Biochemist: The target is a BrnT family toxin from Microcoleaceae: MQFEWDENKNAQNLKKHGISFEEAQEIFDGIVFNAIDERFDYGEIREISIGAIQGVVIVTVAHTEKNGVIRIIWCKKSHSSRKKYLL

The starting binder is an antibody Fv: VH: QVQLVQSGAEVKKPGSSVKVSCKASGYSSSFLNINWVRQAPGQGLEYLGIINLGSGATNYNEKFKGRVTITADKSTSTAYMELSSLRSEDTAVYYCARINRIFGPRGDGGAVWGQGTMVTVSS VL: DVVMTQSPLSLPVTLGQPASISCRSSQSVVEILGDTLLYWFQQRPGQSPRRLIYQVSNRASGVPDRFSGSGSGTDFTLKISRVEAEDVGVYYCMQLLLNSLTFGQGTKLEIK

Predicted starting complex, target first:
């Protein structure tokens, strides 16, 4: 899989949520809980994915896709029980 | 928006294998989960496993571990379920399904079922 | 694993009368975004399952308003306010937690 993002948004996300887009992309190596985001007309299809990094940390990632490249928009960690999100 | 179209009915002998295809069309996300479910005649629905079309990651019902293999071809948006060492008890309609959440006040989860594939296992 | 238990398993109903189907989960089916992933499906004879209710109480598109879902915690109910002949079939509750799904045993609704 190939990933892209805005580096300014990545830096802001790291400051605000304590996680970088580089760290968050690991969730896509497994099965993720995925939802299509239809709250707004973003001009593109946006998705929310939830998975684990380092086997234990639950991360939520907002993203879109174009030409097989995943664009990460924001991400954040969750303190919810990991057992509900494990395979 | 998403449609799931499955391969046709199959008649198999005990001890052989069957491979059922499920082609997704419409909105195609790299992270589209495809679930596999079967229903024996007169019985309820039974989960087999799941695949992420983007990553190829899988999870299986332990009951079928070792006999079921779920694979994907991302380039054609097609999932495959292969069941080996067939027995007469494996006679069932096999479904693929996408059951997903749409995030937002209008979301209805986008649940879509394939038309089903009858697999008959007989001598 | 989450176990889904339905009752009754067989439900003969007089045409035009209400019907009620119970579903209990062995544990909470609330996902990280706060939604309760409890679904109801209808399977008419010879057809694929069709979704009736998603996330406890929301009717899917094209489902008549005589169908309603309710519940909280681990106890959920599907109600049909006035049963019609087209409602004959098997009804399943289902949970969908991250990377897993489980069905109840099914409730066969028949017109008596």
């Amino acid at each position: 899989m190939q990933f892209e993002w805005d580096e300014n948004k990545n830096a802001q996300n790291l400051k605000k949520h304590g996680i970088s887009f580089e760290e968050a992309q690991e969730i896509f190596d497994g099965i993720v809980f995925n939802a299509i985001d239809e709250r707004f007309d973003y001009g593109e299809i946006r998705e929310i994915s939830i998975g684990a990094i380092q086997g234990v940390v639950i991360v939520t990632v907002a993203h879109t896709e174009k030409n097989g490249v995943i664009r990460i928009i924001w991400c954040k960690k969750s303190h919810s029980s990991r057992k509900k999100y494990l395979l | 928006q998403v449609q799931l179209v499955q391969s046709g009915a199959e008649v198999k002998k005990p001890g052989s294998s069957v491979k059922v295809s499920c082609k997704a069309s419409g909105y195609s996300s790299s992270f589209l989960n495809i679930n596999w479910v079967r229903q024996a005649p007169g019985q309820g629905l039974e989960y087999l496993g799941i695949i992420n079309l983007g990553s190829g990651a899988t999870n299986y019902n332990e009951k079928f571990k070792g006999r079921v293999t779920i694979t994907a071809d991302k380039s054609t948006s097609t999932a495959y379920m292969e069941l080996s060492s067939l027995r007469s008890e494996d006679t069932a309609v096999y479904y693929c399904a996408r059951i997903n959440r749409i995030f937002g006040p209008r979301g209805d989860g986008g649940a879509v079922w394939g038309q089903g594939t009858m697999v008959t296992v007989s001598s | 694993d989450v176990v889904m238990t339905q009752s009754p398993l067989s439900l003969p109903v007089t045409l035009g009368q209400p019907a009620s189907i119970s579903c209990r989960s062995s544990q909470s089916v609330v996902e990280i975004l706060g939604d309760t992933l409890l679904y109801w499906f209808q399977q008419r004879p010879g057809q694929s399952p069709r979704r009736l209710i998603y996330q406890v109480s929301n009717r899917a598109s094209g489902v008549p308003d005589r169908f309603s879902g309710s519940g909280s915690g681990t106890d959920f109910t599907l109600k049909i306010s006035r049963v019609e002949a087209e409602d004959v079939g098997v009804y399943y509750c289902m949970q969908l937690l991250l990377n897993s799904l489980t069905f109840g045993q099914g409730t066969k609704l028949e017109i008596k």

How does it sit?

Structural biologist: Every structure and outcome here is computed, with no laboratory measurement. Numbering runs sequentially along each chain. Heavy-chain CDR-H1 meets target Phe28, Glu47 and Glu65, CDR-H2 covers target Gly30 and Ile31, and CDR-H3 pairs with the target backbone around Ile36. The light chain rests against target Phe33, Ile50 and Tyr85.

Biochemist: One candidate has threonine in place of heavy-chain Ser28, which has no stable contact, and asparagine in place of heavy-chain Ala57, which touches target Gly30 and Ile31. Does it retain less affinity?

Structural biologist: No, it is predicted to hold far more, and becomes the parent sequence. Asn57 adds hydrogen bonds to the backbone of target Phe28, Asp29 and Gly30, while Thr28 grazes target Glu65. Those bonds may explain the gain, though neither mutation is isolated.

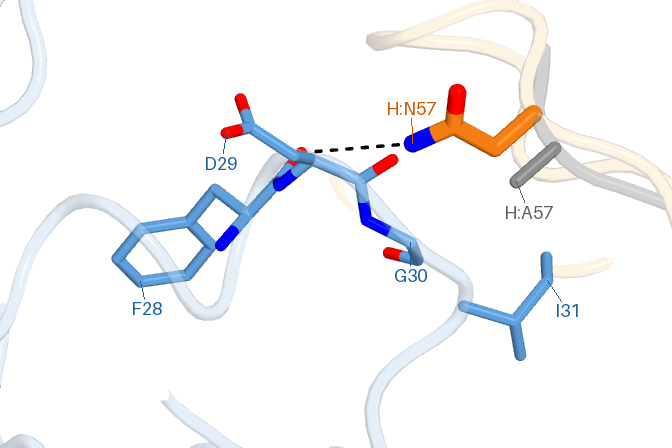
Asparagine (orange) replaces heavy-chain Ala57 (gray) beside target Phe28, Asp29, Gly30 and Ile31 (blue). Each close-up shows one of several predicted models, with close polar atoms joined by dashes; the discussion ignores those that don't recur across predictions.

Biochemist: With lysine in place of heavy-chain Ser29, which hydrogen-bonds to target Glu47, would binding remain the same?

Structural biologist: No, predicted binding drops sharply. No reliable pose emerges, but lysine may be too long here despite its complementary charge.

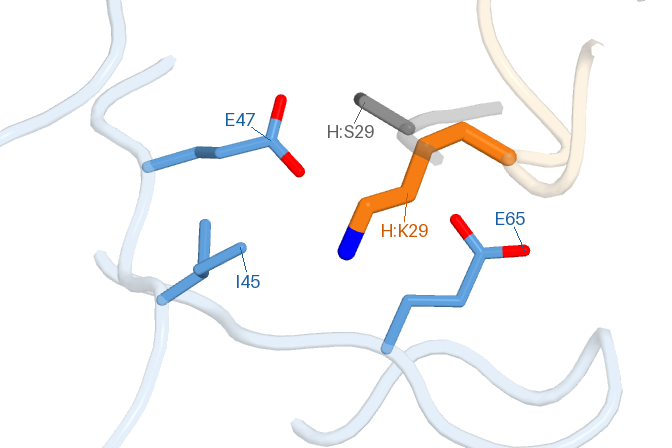
Lysine replaces heavy-chain Ser29 near target Ile45, Glu47 and Glu65.

Biochemist: Would you keep aspartate in place of light-chain Leu98, which lies against target Tyr85?

Structural biologist: Drop it; modelled binding suffers badly. The binder's placement is uncertain, but burying a charge beside that aromatic ring is probably costly.

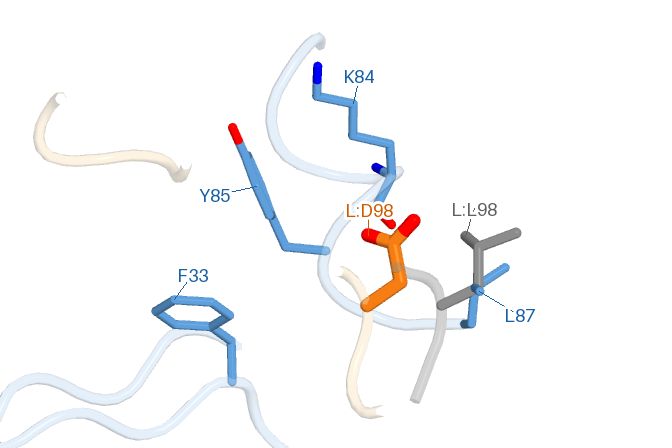
Aspartate replaces light-chain Leu98 near target Phe33, Tyr85 and Leu87.

Biochemist: Heavy-chain Phe103 touches target Arg39 and forms backbone hydrogen bonds with it, Ile36 and Glu38. Does glutamine in its place make a stronger binder?

Structural biologist: No, a far weaker one in the prediction, with no dependable pose. Backbone pairing may need support from a hydrophobic side chain.

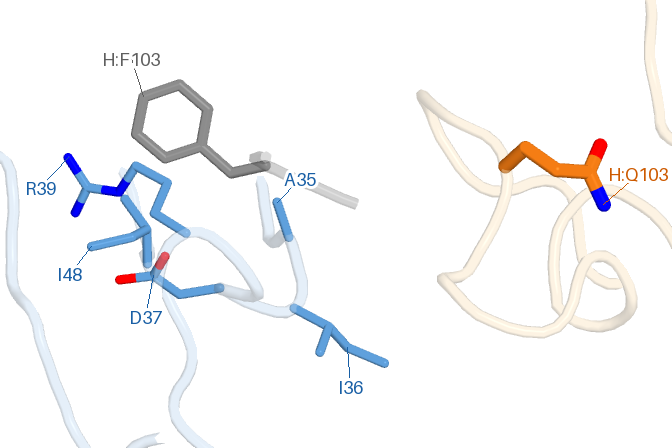
Glutamine replaces heavy-chain Phe103, overlaid on the parent's pose near target Ile36, Arg39 and Ile48.

Biochemist: Take heavy-chain leucine in place of Phe31, phenylalanine in place of Asn52 and tryptophan in place of Asn59. Phe31 nestles among target Met1, Phe28, Val32, Asn34, His63 and Ile70; the two asparagines contact little or nothing. Can this out-bind the parent sequence?

Structural biologist: No, it is predicted to fall short. Leu31 retains only target Phe28 and Asn34, and the new rings merely brush target Val32 and Ile31. An underfilled pocket is plausible, but any of these mutations could contribute.

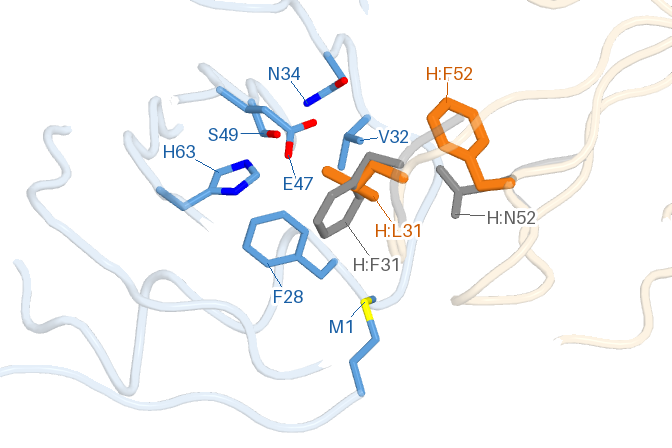
Leucine and phenylalanine replace heavy-chain Phe31 and Asn52 near target Phe28, Val32 and Asn34.

Biochemist: A colleague expects poorer binding with glutamate in place of heavy-chain Asp108, a CDR-H3 residue without lasting target contact. Is that so?

Structural biologist: Yes, the prediction agrees. Glutamate also stays clear of the target, so the contacts don't explain the loss.

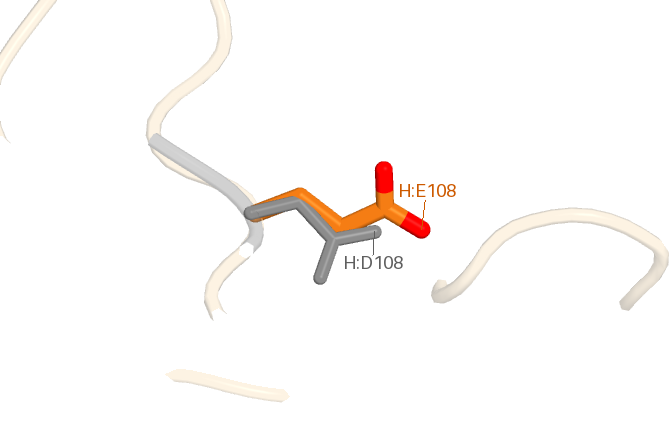
Glutamate replaces heavy-chain Asp108, with no target residue close enough to show.

Biochemist: Consider lysine in place of heavy-chain Arg106, which salt-bridges target Glu38, and aspartate in place of light-chain Glu31, which touches target Tyr85. Is less affinity retained?

Structural biologist: Yes, computed affinity is lower. Lys106 hardly reaches Glu38, and Asp31 loses Tyr85. Both preserve charge but shorten reach, which may matter at either site.

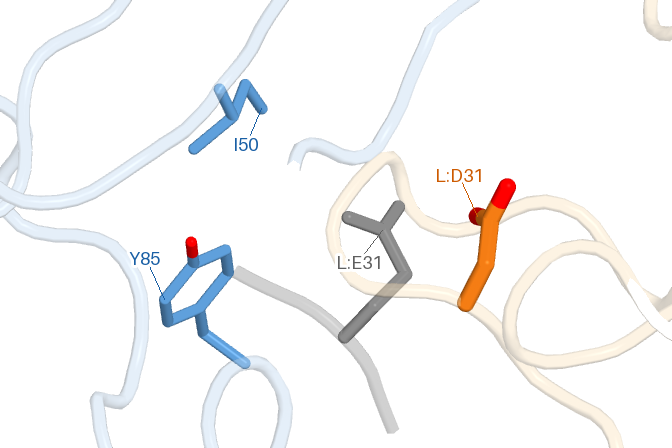
Aspartate replaces light-chain Glu31 near target Ile50 and Tyr85.

Biochemist: Suppose the heavy chain has tyrosine in place of pocket-filling Phe31 and lysine in place of Arg101, which touches target Ala35 and bonds to Ile36's backbone. Would binding stay the same?

Structural biologist: No, it is expected to decrease greatly. Lys101 preserves those contacts and adds target Phe33, but Tyr31 keeps only target Met1 and Phe28. The pocket may not accommodate a hydroxyl, although lysine could share the blame.

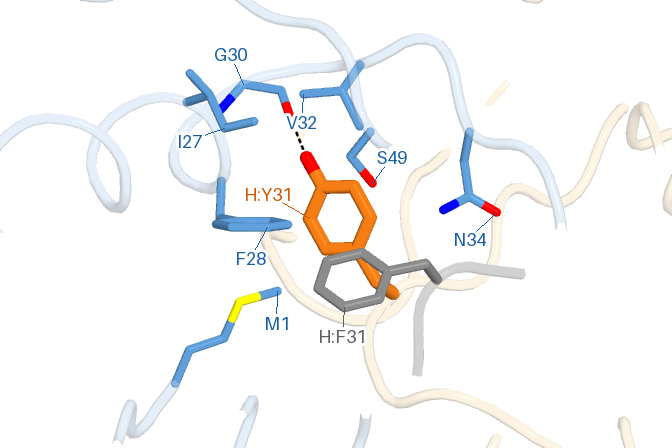
Tyrosine replaces heavy-chain Phe31 near target Met1, Phe28, Val32 and Asn34.

Biochemist: Light-chain Leu33 in CDR-L1 leans on target Ile50. Keep or drop isoleucine in its place?

Structural biologist: Drop it; predicted binding suffers. Isoleucine only skims target Ile50 and Thr60, suggesting that branching nearer the backbone fits less well.

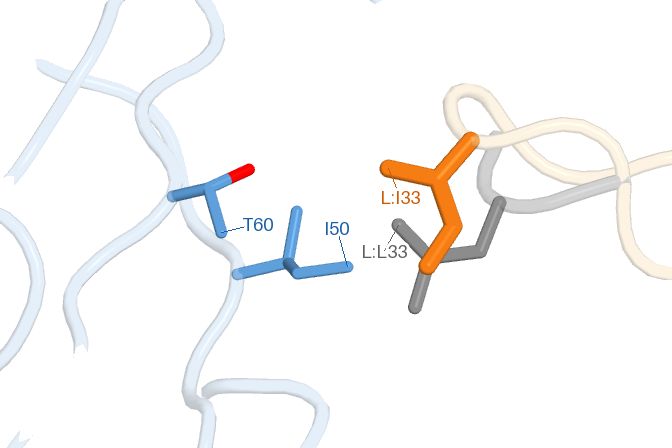
Isoleucine replaces light-chain Leu33 near target Ile50 and Thr60.

Biochemist: Is binding stronger with leucine in place of heavy-chain Gly54, which grazes target Met1, and valine in place of light-chain Leu98, against target Tyr85?

Structural biologist: No, it is modelled as weaker. Leu54 presses on Met1 and Val98 contacts target Phe33 and Tyr85, but heavy-chain Ser30 loses its backbone bond to target Glu65 while gaining a bond to Glu47. These contacts offer no clear explanation.

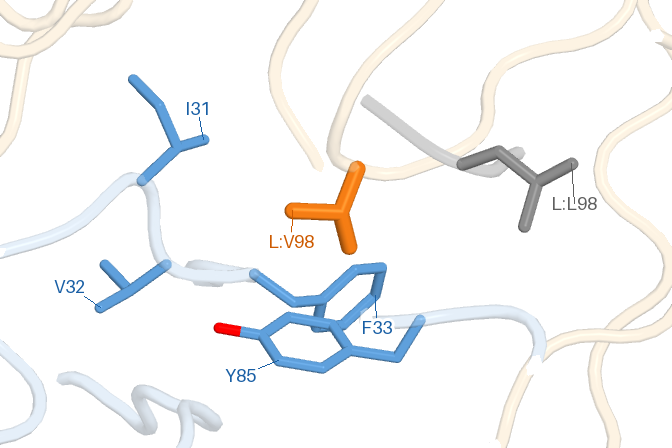
Valine replaces light-chain Leu98 near target Phe33 and Tyr85, with the parent overlaid on the new pose.

Biochemist: Heavy-chain Ser30 hydrogen-bonds to target Glu65. Can histidine in its place beat the parent sequence?

Structural biologist: No, predicted binding falls far short. There is no trustworthy pose, but the ring may crowd a site suited to a small hydroxyl.

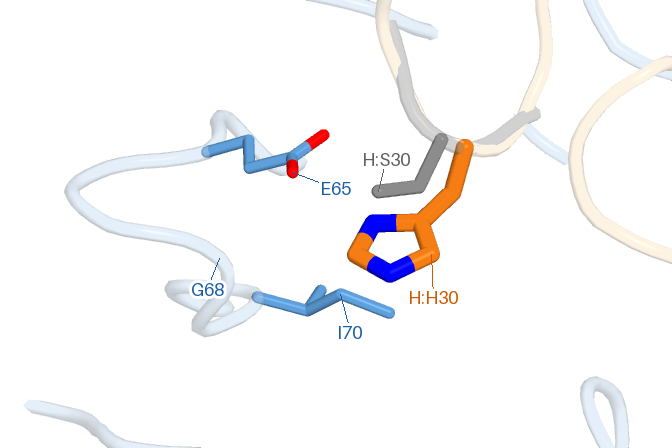
Histidine replaces heavy-chain Ser30 near target Glu65, Gly68 and Ile70.

Biochemist: Another candidate has heavy-chain phenylalanine in place of Ser29, threonine in place of Ser30 and leucine in place of Phe103, whose target partners include Glu47, Glu65 and Arg39, respectively. Does it bind more poorly, as my colleague suspects?

Structural biologist: Yes, according to the prediction. The pose shifts, Phe29 brushes target Glu65, and Thr30 meets target Ile70. Leu103 keeps the backbone pairing, so the serines' lost hydrogen bonds are a possible cause.

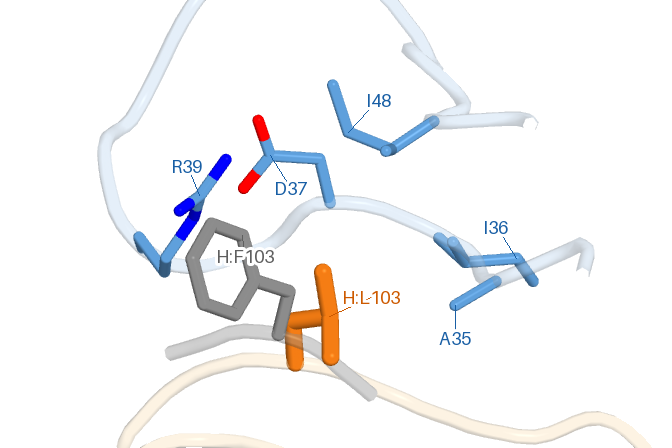
Leucine replaces heavy-chain Phe103 near target Ala35, Ile36, Arg39 and Ile48.

Biochemist: Now take tyrosine in place of heavy-chain Arg101, asparagine in place of heavy-chain Arg106 and glutamine in place of light-chain Val30. The arginines engage target Ala35, Ile36 and Glu38; the valine has no consistent partner. Does this retain less affinity?

Structural biologist: No, it is predicted to hold more, and becomes the parent sequence. Tyr101 adds target Phe33 and Gln30 reaches target Tyr85, while Asn106 gives up the salt bridge. Packing against those aromatic rings may outweigh that loss, but the credit cannot be divided.

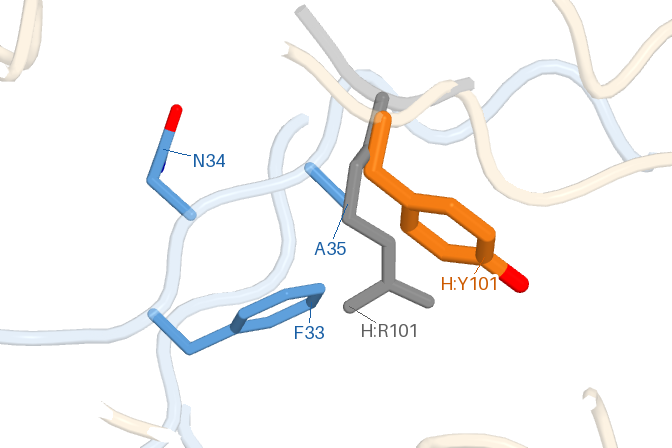
Tyrosine replaces heavy-chain Arg101 beside target Phe33, Asn34 and Ala35.

Biochemist: What about light-chain aspartate in place of Gln27, leucine in place of Gln30 and methionine in place of Leu98? Gln27 lacks a stable contact, Gln30 touches target Tyr85, and Leu98 now touches target Phe33 and Ile50. Would binding remain the same?

Structural biologist: Yes, predicted binding is about equal, so the parent sequence stays. Asp27 salt-bridges target Lys83, Leu30 also reaches it, and Met98 adds Tyr85. The cost of shedding water may offset these extra contacts.

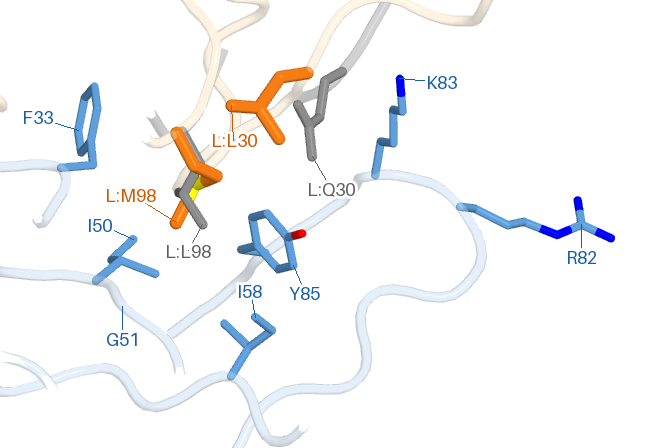
Methionine and leucine replace light-chain Leu98 and Gln30 near target Phe33, Ile50, Lys83 and Tyr85.

Biochemist: Would you keep aspartate in place of heavy-chain Asn52, which grazes target Ile31 from CDR-H2?

Structural biologist: Keep it; computed binding improves. Asp52 still only grazes Ile31, leaving the gain unexplained by its contacts.

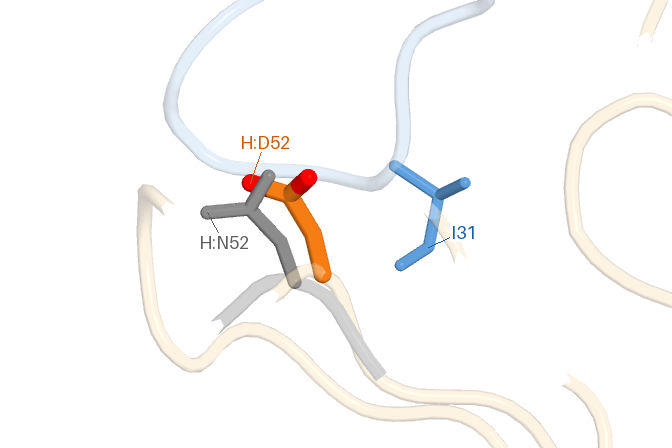
Aspartate replaces heavy-chain Asn52 near target Ile31.

Biochemist: Which candidate ranks best overall?

Structural biologist: That one, predicted to bind far better than the start. It carries heavy-chain Thr28, Asp52, Asn57, Tyr101 and Asn106, plus light-chain Gln30: VH: QVQLVQSGAEVKKPGSSVKVSCKASGYTSSFLNINWVRQAPGQGLEYLGIIDLGSGNTNYNEKFKGRVTITADKSTSTAYMELSSLRSEDTAVYYCARINYIFGPNGDGGAVWGQGTMVTVSS VL: DVVMTQSPLSLPVTLGQPASISCRSSQSVQEILGDTLLYWFQQRPGQSPRRLIYQVSNRASGVPDRFSGSGSGTDFTLKISRVEAEDVGVYYCMQLLLNSLTFGQGTKLEIK

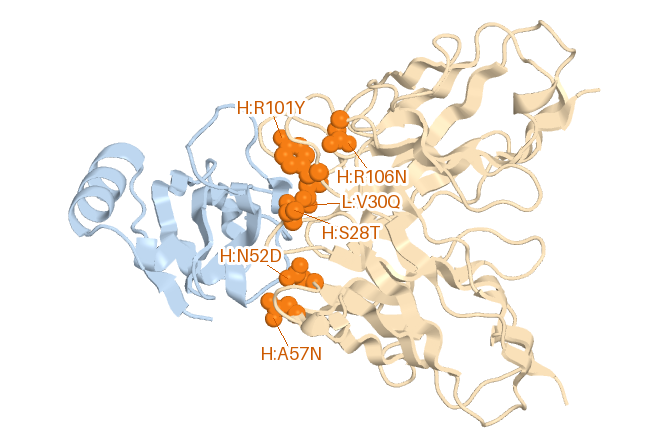
The final complex shows the target in pale blue, the binder in pale orange and the changed side chains as orange spheres.

Biochemist: What does this target want from a binder?

Structural biologist: The predictions favor closely fitted hydrophobic packing bordered by hydrogen bonds. On the heavy chain, that means Phe31 in the pocket by target Phe28, small Ser29 and Ser30 near the target's glutamates, Asn57 against the target backbone, and aspartate at 52. Aromatic Tyr101 and Phe103 cover target Phe33, Ala35, Ile48 and Ile50.

On the light chain, they favor leucine at 33, a hydrophobic residue at 98 and, alongside its companion mutations, Gln30 against target Tyr85. They disfavor bulk at the two heavy-chain serines, glutamine at heavy-chain 103 and aspartate at light-chain 98. Even conservative mutations can lower predicted binding, and extra contacts need not raise it.